# Side-chain swaps in an antibody Fv against a Colletotrichum cupin

The Fv covers a patch of hydrophobic strand and helix residues, bordered by loops carrying prolines and charged side chains, on a ChrR-like cupin domain-containing protein from Colletotrichum. All structures are computed, and every statement about binding is a prediction from a modeled interface, not a measurement.

Target sequence: MPLAPKVWIKLVKLSPETGSYTVIVRAEKGGVLPRHRHIESAEIYVIRGDGKHPQTGHFAQGDYVSERKGAVHDPLVFEDEVEMFMMSNGPSAFIDDEGRDLFLMDVPMLQHLADSTSEATCLCEDLNIS

Starting Fv: VH: QVQLKESGPGLVAPSQSLSITCTVSGFSDPFVIDNWIRQPPGKGLEWLGMILDDGGTTYNSALKSRLSITKDNSKSQVFLKMNSLQTDDTARYYCARRYFPFFDDEPRYYWGQGTLVTVSA VL: DIQMTQTTSSLSASLGDRVTISCRASHDIIVEFNWYQQKPDGTLKLLIYYTTFLQSGVPSRFSGSGSGTDYSLTISNLEQEDVATYFCQQEYKTPYTFGGGTKLEIK

Computed backbone of the complex, before any changes:
């Protein structure tokens, strides 16, 4: 499913009861992940590729990245193809330059996107993902 | 197709208020940002402000004291109000809708045709 | 505020030419940068968003590039319908300022 310019996600797990979710993120060279905030913490494992994040520095295949609750990131431009496994303990927010929420990435939104794109491969099918 | 259409007064006297309505038709999507931009005759574009899907606003600081942007999602309408008009507020006023972030194949920016507002005694 | 500068206010070229229009930001805007086309009748449309992405319906002869503070729009194989004024805009920090515009004419 498209998330951002040249950035896609695959839903792995949605947990409405806790608000957590797990996705695989894939970015092509030149992909852009807009400015965002991790409302809750997230855990990231770099499956393949490498990149440079303005706030967290260089990351590469095999790296484990732990994002603290409240972490804010400027836009990330992917200079090379990257694939990452991410478990988020709650919502993330795409934000403007003053830190206001433009859009929440949370379980309800990911469920809505899954329903709209006919992606039915989520492990949480018994949670009424259709 | 998504279409935006501005509706405004055409001619307004100095010191009065301007009200413009932007009506959006053709498609409804959550997660939009609605912008107002103006262009004085023969000049460039000036960003006036925006309103987020939840009603939060940001204004160009040069005009902030005179601007109010509101919306009615049930009618798919966005409103611009500008107080204390002067002749240099004469411009074509545009609304534009930005979809953000891109969760489908068609992330879009759409512009209205613009409406001319002349401020003249 | 972030200033957007298009130093070329007017540009004249022949049909079929390759034309490049430049825009410079006063601050790093991290590719949050758009190109717009304004036809002579005043009609505006987005051409390119996030520096390189074509809006749906825009011909592939339009392309964008740049990073940091320096950005450009390229039109290959110039056509008569490309007669317009081209504006750049940053969306990194409010107010989302525009460049002064570059008017493109066909000789």
């Amino acid at each position: 499913m498209p998330l951002a310019p040249k950035v896609w996600i695959k839903l792995v797990k949605l947990s409405p009861e806790t608000g957590s979710y797990t996705v695989i993120v894939r970015a092509e060279k030149g992909g852009v992940l807009p400015r965002h905030r991790h409302i809750e913490s997230a855990e990231i494992y770099v499956i393949r590729g490498d990149g440079k994040h303005p706030q967290t520095g260089h990351f590469a295949q095999g790296d484990y990245v732990s994002e603290r609750k409240g972490a804010v990131h400027d836009p990330l431009v992917f200079e090379d193809e990257v694939e990452m496994f991410m478990m988020s303990n709650g919502p993330s927010a795409f934000i403007d330059d003053e830190g206001r929420d433009l859009f929440l990435m949370d379980v309800p939104m990911l469920q809505h996107l899954a329903d709209s794109t006919s992606e039915a491969t989520c492990l949480c099918e018994d949670l009424n993902i259709s | 197709q998504v279409q935006l259409k501005e509706s405004g007064p055409g001619l307004v006297a100095p010191s009065q208020s301007l009200s413009i309505t932007c009506t959006v038709s053709g498609f409804s999507d959550p997660f939009v940002i609605d912008n107002w931009i103006r262009q004085p005759p023969g000049k460039g574009l000036e960003w006036l402000g925006m309103i987020l899907d939840d009603g939060g606003t940001t204004y160009n600081s040069a005009l902030k004291s005179r601007l109010s942007i509101t919306k009615d999602n049930s009618k798919s309408q966005v409103f611009l109000k500008m107080n204390s008009l002067q002749t240099d507020d004469t411009a074509r006023y545009y609304c534009a809708r930005r979809y953000f972030p891109f969760f489908d194949d068609e992330p879009r920016y759409y512009w209205g045709q613009g409406t001319l507002v002349t401020v003249s005694a | 505020d972030i200033q957007m500068t298009q130093t070329t206010s007017s540009l004249s070229a022949s049909l079929g030419d390759r034309v490049t229009i430049s825009c410079r930001a006063s601050h790093d805007i991290i590719v949050e940068f758009n190109w717009y086309q304004q036809k002579p009748d005043g009609t505006l449309k987005l051409l390119i968003y996030y520096t390189t992405f074509l809006q749906s319906g825009v011909p592939s002869r339009f392309s964008g590039s740049g990073s940091g503070t320096d950005y450009s729009l390229t039109i290959s194989n110039l056509e008569q319908e490309d007669v317009a004024t081209y504006f750049c805009q940053q969306e990194y920090k409010t107010p989302y300022t525009f460049g002064g515009g570059t008017k493109l004419e066909i000789k």

Numbering is sequential along each chain. Each mutant is made from, and compared with, the working design, the best so far.

## Mutant 1

If heavy Pro30Arg is made, the Fv is predicted to bind equally well. Proline in CDR-H1 has no stable target contact, whereas arginine lies against target His112 and hydrogen-bonds to it. This brings no evident benefit, and the swap is dropped.

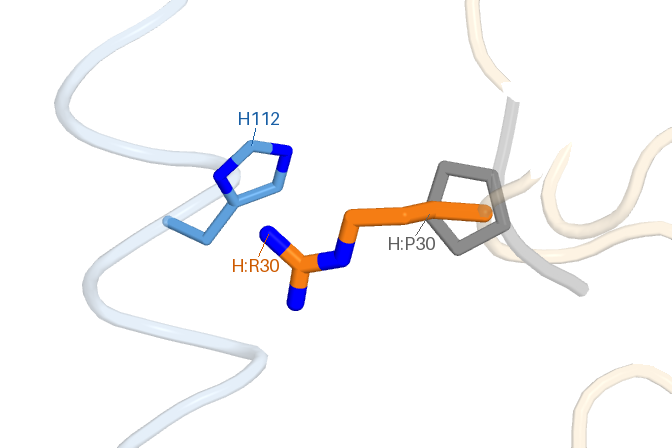
Heavy Pro30Arg beside target His112, with the old side chain gray, the new one orange and the target blue. The close-ups each come from a single predicted structure, whose polar contacts are dashed; the description keeps to bonds found in a majority of the models.

## Mutant 2

The heavy Thr58Gln, Pro101Lys and Phe103Tyr mutant loses predicted affinity. Originally, Thr58 hydrogen-bonds to target Arg100, Pro101 grazes target Leu3, and heavy Phe103 rests on target Leu113. The mutant cannot be placed reliably. Added polarity near the leucines may be unfavorable, but no swap is isolated.

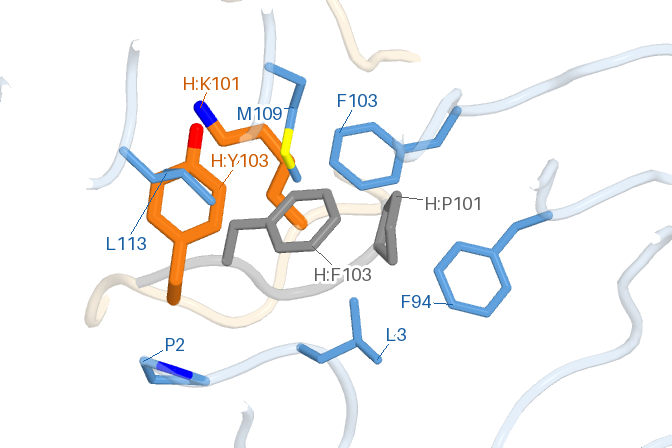
Heavy Phe103Tyr and Pro101Lys with target Leu3, Phe103 and Leu113.

## Mutant 3

Relative to the working design, heavy Phe102Leu seems to leave modeled complex formation unaffected. This CDR-H3 residue trades target Ala4 and Pro5 for target Phe103. Light Glu32 gains a salt bridge to target Arg35, and light Tyr92 engages target Asp74. The ring appears dispensable, but the swap is not kept.

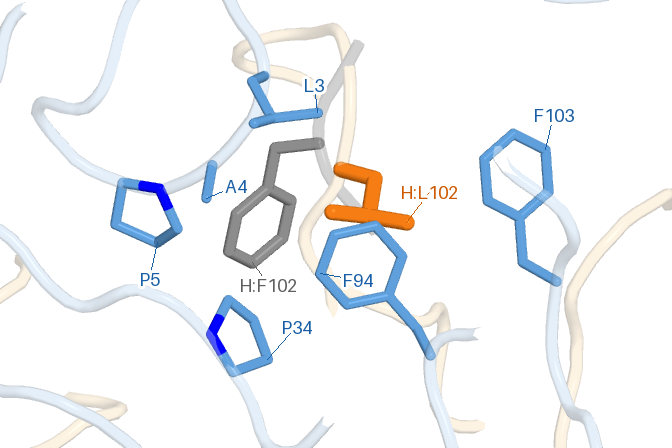
Heavy Phe102Leu with target Ala4, Pro5 and Phe103.

## Mutant 4

If heavy Leu52Val, heavy Phe100Leu and light Phe53Gln are made, the Fv is expected to bind worse. Beforehand, Leu52 touches target Leu102, Phe100 touches target Phe94 and Leu102, and Phe53 covers target Pro5 and Lys6. Reduced hydrophobic surface could be responsible, although the new pose is uncertain and the swaps cannot be separated.

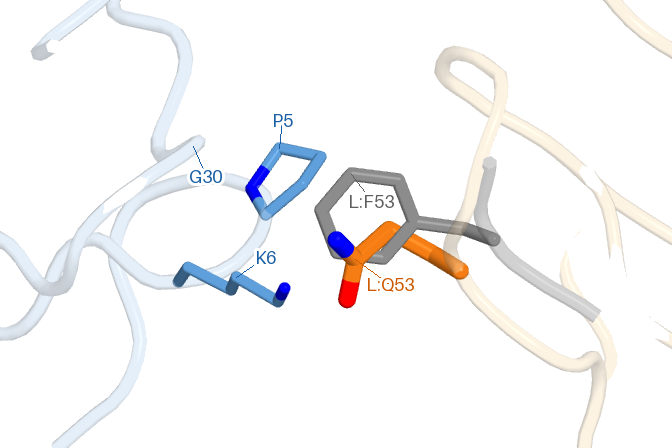
Light Phe53Gln with target Pro5, Lys6 and Gly30.

## Mutant 5

The heavy Leu52Ile, light Tyr92Trp and light Lys93Tyr mutant loses much of its predicted affinity. The original residues contact target Leu102, Arg35 and Asp97, respectively. Bulky aromatics in CDR-L3 may suit the charged loops poorly, but no dependable pose is available to show this.

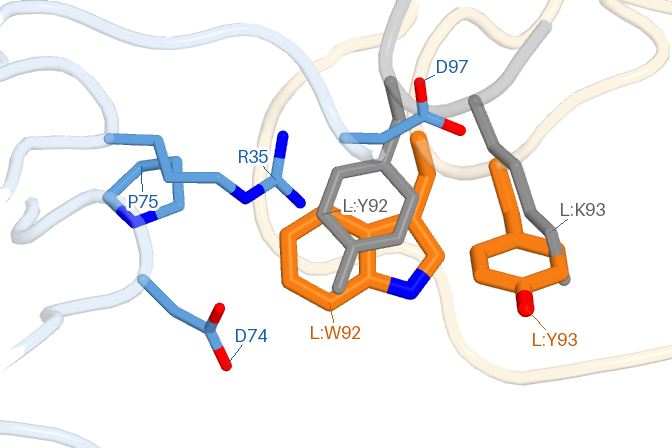
Light Tyr92Trp and Lys93Tyr with target Arg35, Asp74 and Asp97.

## Mutant 6

Relative to the working design, heavy Leu52Ile with light Tyr92Phe and Lys93Trp seems to strongly disfavor modeled complex formation. The same contacts are at stake, and placement is again unreliable. Both this mutant and the previous one carry heavy Ile52 and remove a positive charge beside target Asp97, so either feature could contribute. The starting Fv remains the working design.

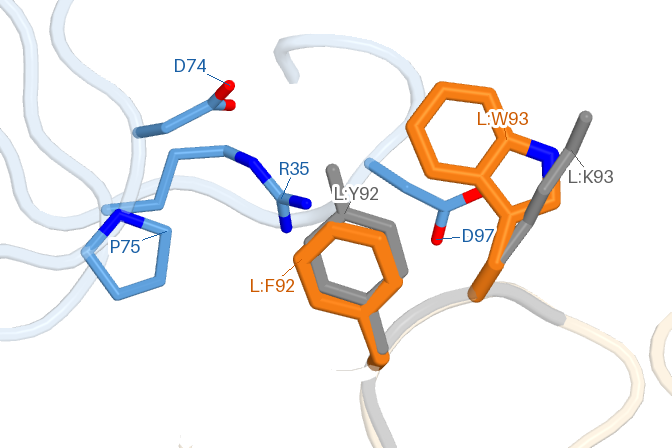
Light Tyr92Phe and Lys93Trp, superimposed on the earlier design's pose, with target Arg35, Asp74 and Asp97.

## Mutant 7

If heavy Phe100Leu and light Tyr92Asn are made, the Fv is predicted to bind far better. Leu100 keeps target Leu102 but gives up target Phe94, which heavy Phe102 now contacts along with target Pro34. Asn92 hydrogen-bonds to target Arg35, replacing tyrosine's packing and backbone hydrogen bond. Heavy Thr58 gains a hydrogen bond to target Glu98, while light Lys93 leaves target Asp97. Smaller side chains may let both loops settle more comfortably. Both swaps are carried forward.

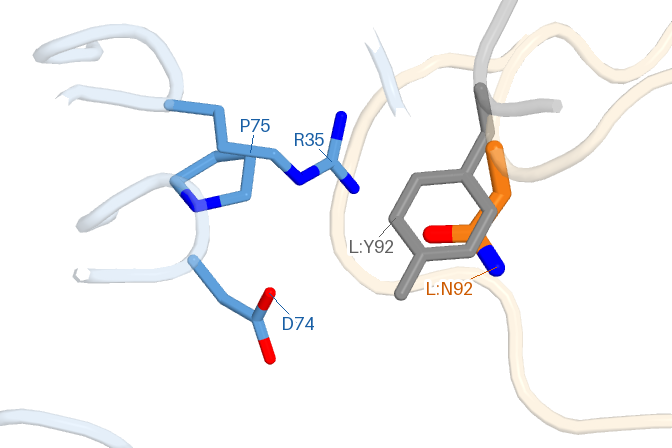
Light Tyr92Asn with target Arg35, Asp74 and Pro75.

## Mutant 8

The heavy Phe31Asn, Phe102Ile and Pro107Leu mutant gains predicted affinity. Asn31 retains target Phe103 but loses target Met109. Ile102 meets target Pro34, Phe94 and Phe103, as phenylalanine does, and neither residue at heavy 107 makes a lasting contact. The contacts do not explain the gain. All three swaps enter the working design.

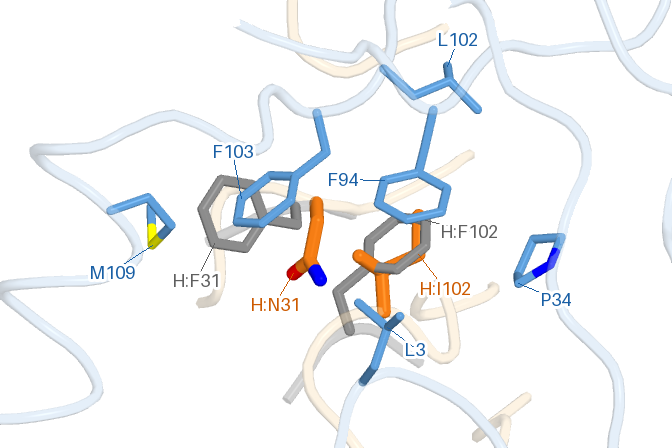
Heavy Phe102Ile and Phe31Asn with target Pro34, Phe94, Phe103 and Met109.

## Mutant 9

Relative to the working design, heavy Asp105Glu seems to leave predicted complex formation unchanged. Aspartate only brushes target Pro2, Ala4 and Pro5. The longer glutamate settles against Pro2, but heavy Phe103 loses target Met109, perhaps offsetting this. Aspartate stays.

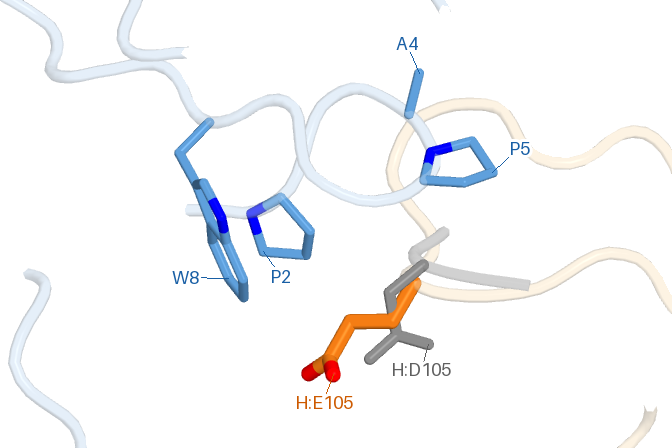
Heavy Asp105Glu with target Pro2, Ala4 and Pro5.

## Mutant 10

If light Asn92Tyr is made, the Fv is expected to bind worse. Asparagine hydrogen-bonds to target Arg35, whereas the restored tyrosine touches and hydrogen-bonds to both target Arg35 and Asp74. However, light Val31 loses target Val32 and Pro75, and light Tyr96 loses its packing against target Asp97. The ring apparently gains contacts at its neighbors' expense.

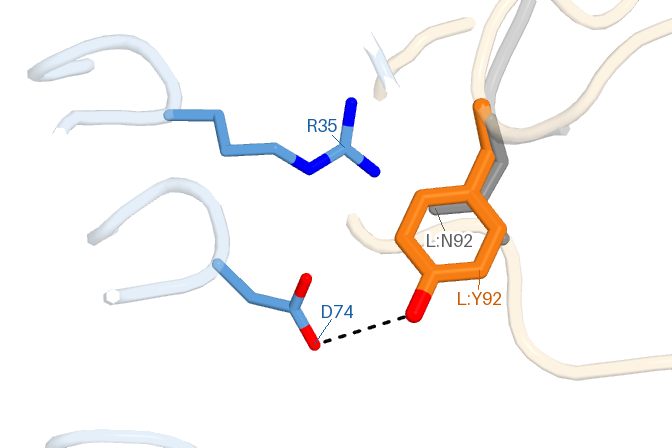
Light Asn92Tyr with target Arg35 and Asp74.

## Mutant 11

The heavy Pro30Arg mutant of the current working design gains predicted affinity. Neither residue contacts the target consistently. Elsewhere, heavy Leu100 reaches target Phe103, and light Asn92 loses its hydrogen bond to target Arg35. The benefit may be indirect and, given the neutral result in mutant 1, appears to depend on the surrounding sequence. Arginine is carried forward.

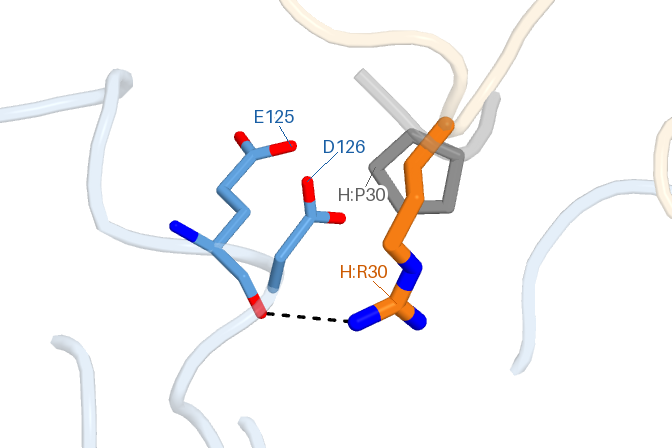
Heavy Pro30Arg with target Glu125 and Asp126.

## Mutant 12

Relative to the working design, light Tyr50Met seems to disfavor modeled complex formation. Tyrosine in CDR-L2 spans target Pro5 and Val32, while methionine holds only Val32, suggesting that a broad ring covers this patch better. Heavy Phe103 picks up target Ile9, but heavy Leu100 loses target Phe103.

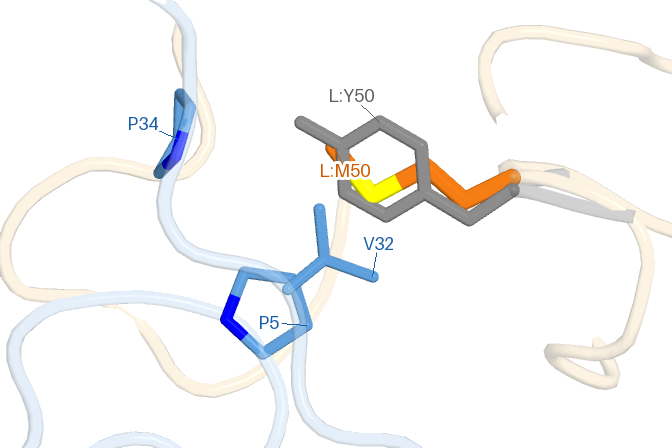
Light Tyr50Met with target Pro5, Val32 and Pro34.

## Mutant 13

If heavy Phe27Ile, heavy Ser28Ile and light Thr94Arg are made, the Fv is predicted to bind worse. Neither heavy position has a stable contact before or after. Arg94 preserves threonine's backbone hydrogen bond to target Asp97 and leans on target Asp97 and Glu98. Heavy Thr58 loses Glu98, and heavy Leu100 loses target Phe103. Arginine may displace Thr58, although the isoleucines could also contribute.

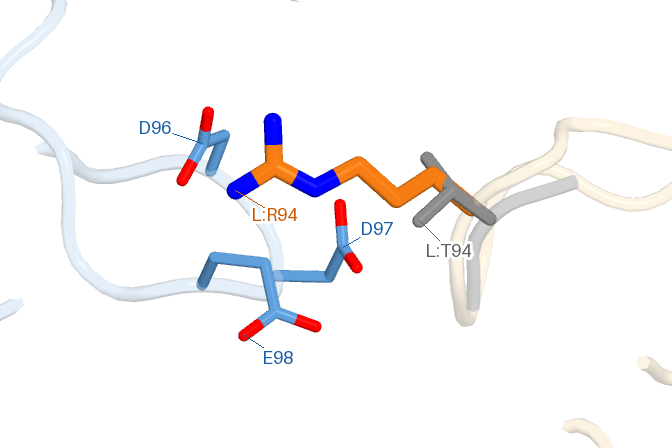
Light Thr94Arg with target Asp96, Asp97 and Glu98.

## Mutant 14

The heavy Leu100Phe mutant loses predicted affinity. Phenylalanine keeps leucine's contacts with target Leu102 and Phe103 and adds target Pro34 and Phe94. Heavy Ile102 already covers those two, so the ring may crowd an occupied site. This reversal supports a contribution from leucine in mutant 7.

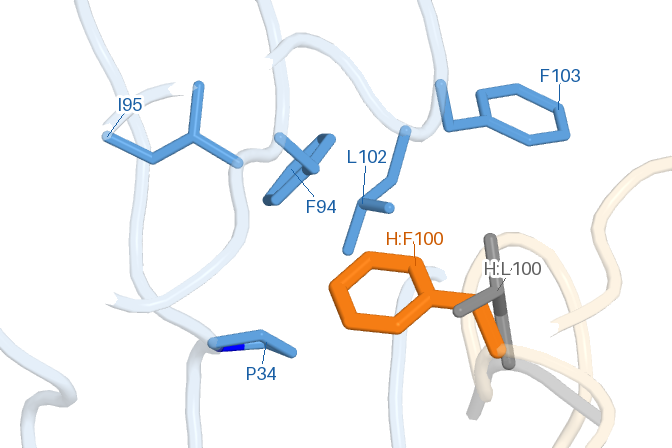
Heavy Leu100Phe with target Pro34, Phe94, Leu102 and Phe103.

## Mutant 15

Relative to the working design, heavy Thr58Lys with heavy Phe103Leu seems to disfavor predicted complex formation. Lysine replaces hydrogen bonds to target Glu98 and Arg100 with a salt bridge to Glu98. Leucine keeps the backbone hydrogen bond to target Leu3 and gains target Met109, but relinquishes target Met1, Met105 and Leu110. Heavy Ile33, heavy Leu100 and light Tyr96 also lose packing. Either swap could be responsible.

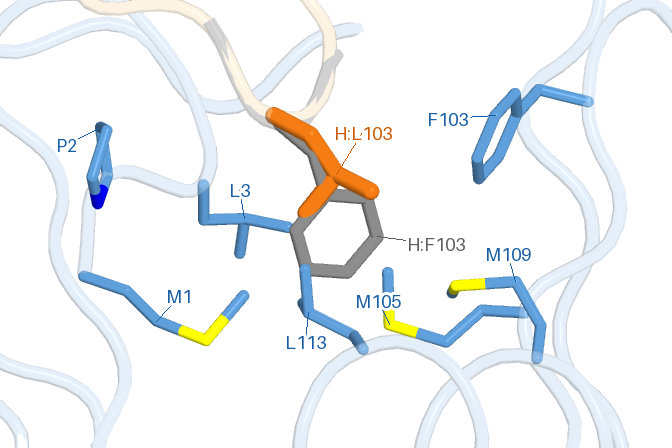
Heavy Phe103Leu with target Met1, Leu3, Met105, Met109 and Leu113.

## Mutant 16

If heavy Ile102Ala is made, the Fv is expected to bind far worse. Alanine still touches target Phe94 and Phe103 but no longer reaches target Pro34. Heavy Thr58 and Leu100 also lose packing against target Glu98 and Phe103, respectively. A methyl group probably underfills this hydrophobic site.

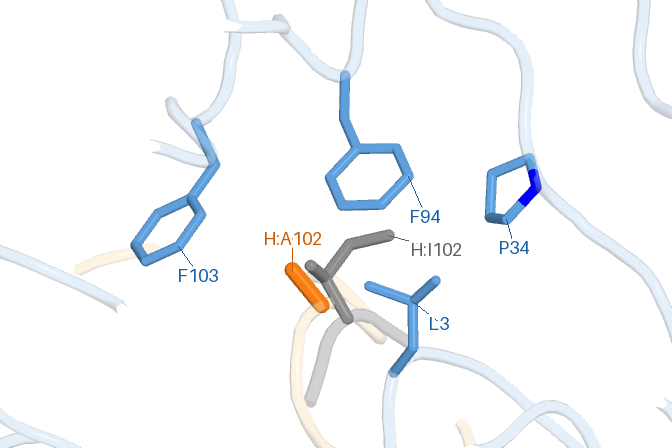
Heavy Ile102Ala with target Pro34, Phe94 and Phe103.

## Mutant 17

The heavy Asn31Asp mutant keeps its predicted affinity. These similarly shaped side chains both rest on target Phe103, and the added charge appears to matter little. Asparagine stays.

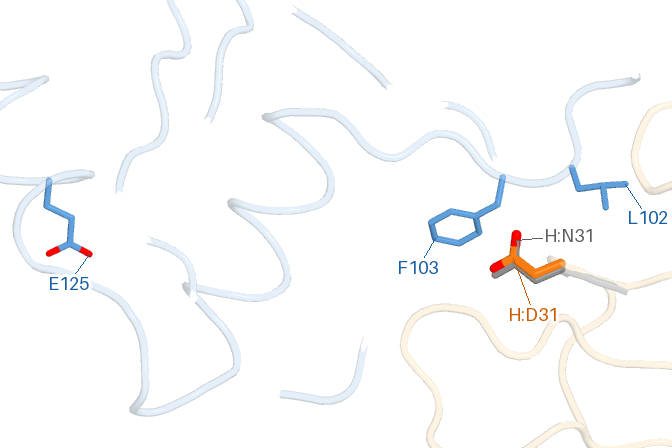
Heavy Asn31Asp with target Leu102, Phe103 and Glu125.

## The final design and the target's preferences

Mutant 11 is the best design, with a confidently modeled interface and far better predicted binding than the start. It carries heavy Pro30Arg, Phe31Asn, Phe100Leu, Phe102Ile and Pro107Leu, plus light Tyr92Asn.

Final Fv: VH: QVQLKESGPGLVAPSQSLSITCTVSGFSDRNVIDNWIRQPPGKGLEWLGMILDDGGTTYNSALKSRLSITKDNSKSQVFLKMNSLQTDDTARYYCARRYLPIFDDELRYYWGQGTLVTVSA VL: DIQMTQTTSSLSASLGDRVTISCRASHDIIVEFNWYQQKPDGTLKLLIYYTTFLQSGVPSRFSGSGSGTDYSLTISNLEQEDVATYFCQQENKTPYTFGGGTKLEIK

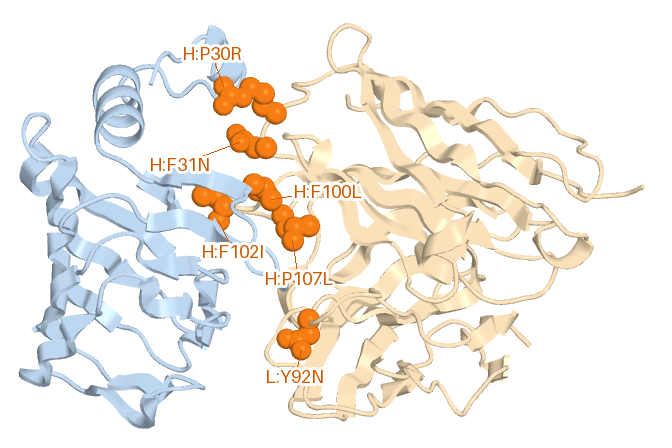
The final complex, with the target pale blue, the Fv pale orange and side chains that differ from the start as orange spheres.

The predictions favor a hydrophobic CDR-H3 with carefully matched sizes. Heavy 100 prefers leucine to phenylalanine against target Leu102 and Phe103. Heavy 102 needs a substantial nonpolar side chain, such as isoleucine, against target Pro34, Phe94 and Phe103. Heavy Phe103 bridges the target's N-terminal strand and the helix bearing Leu110 and Leu113, although it is never swapped alone.

Around this core, the models favor light Tyr50 over target Pro5 and Val32, compact light Asn92 near target Arg35 and, in this background, heavy Arg30. Polar contacts join heavy Thr58 to target Glu98 and Arg100, light Glu32 to target Arg35, and light Thr94 and Tyr96 to target Asp97. The predictions argue against alanine at heavy 102, methionine at light 50, and aromatic bulk at heavy 100 or light 92, even where it adds direct contacts.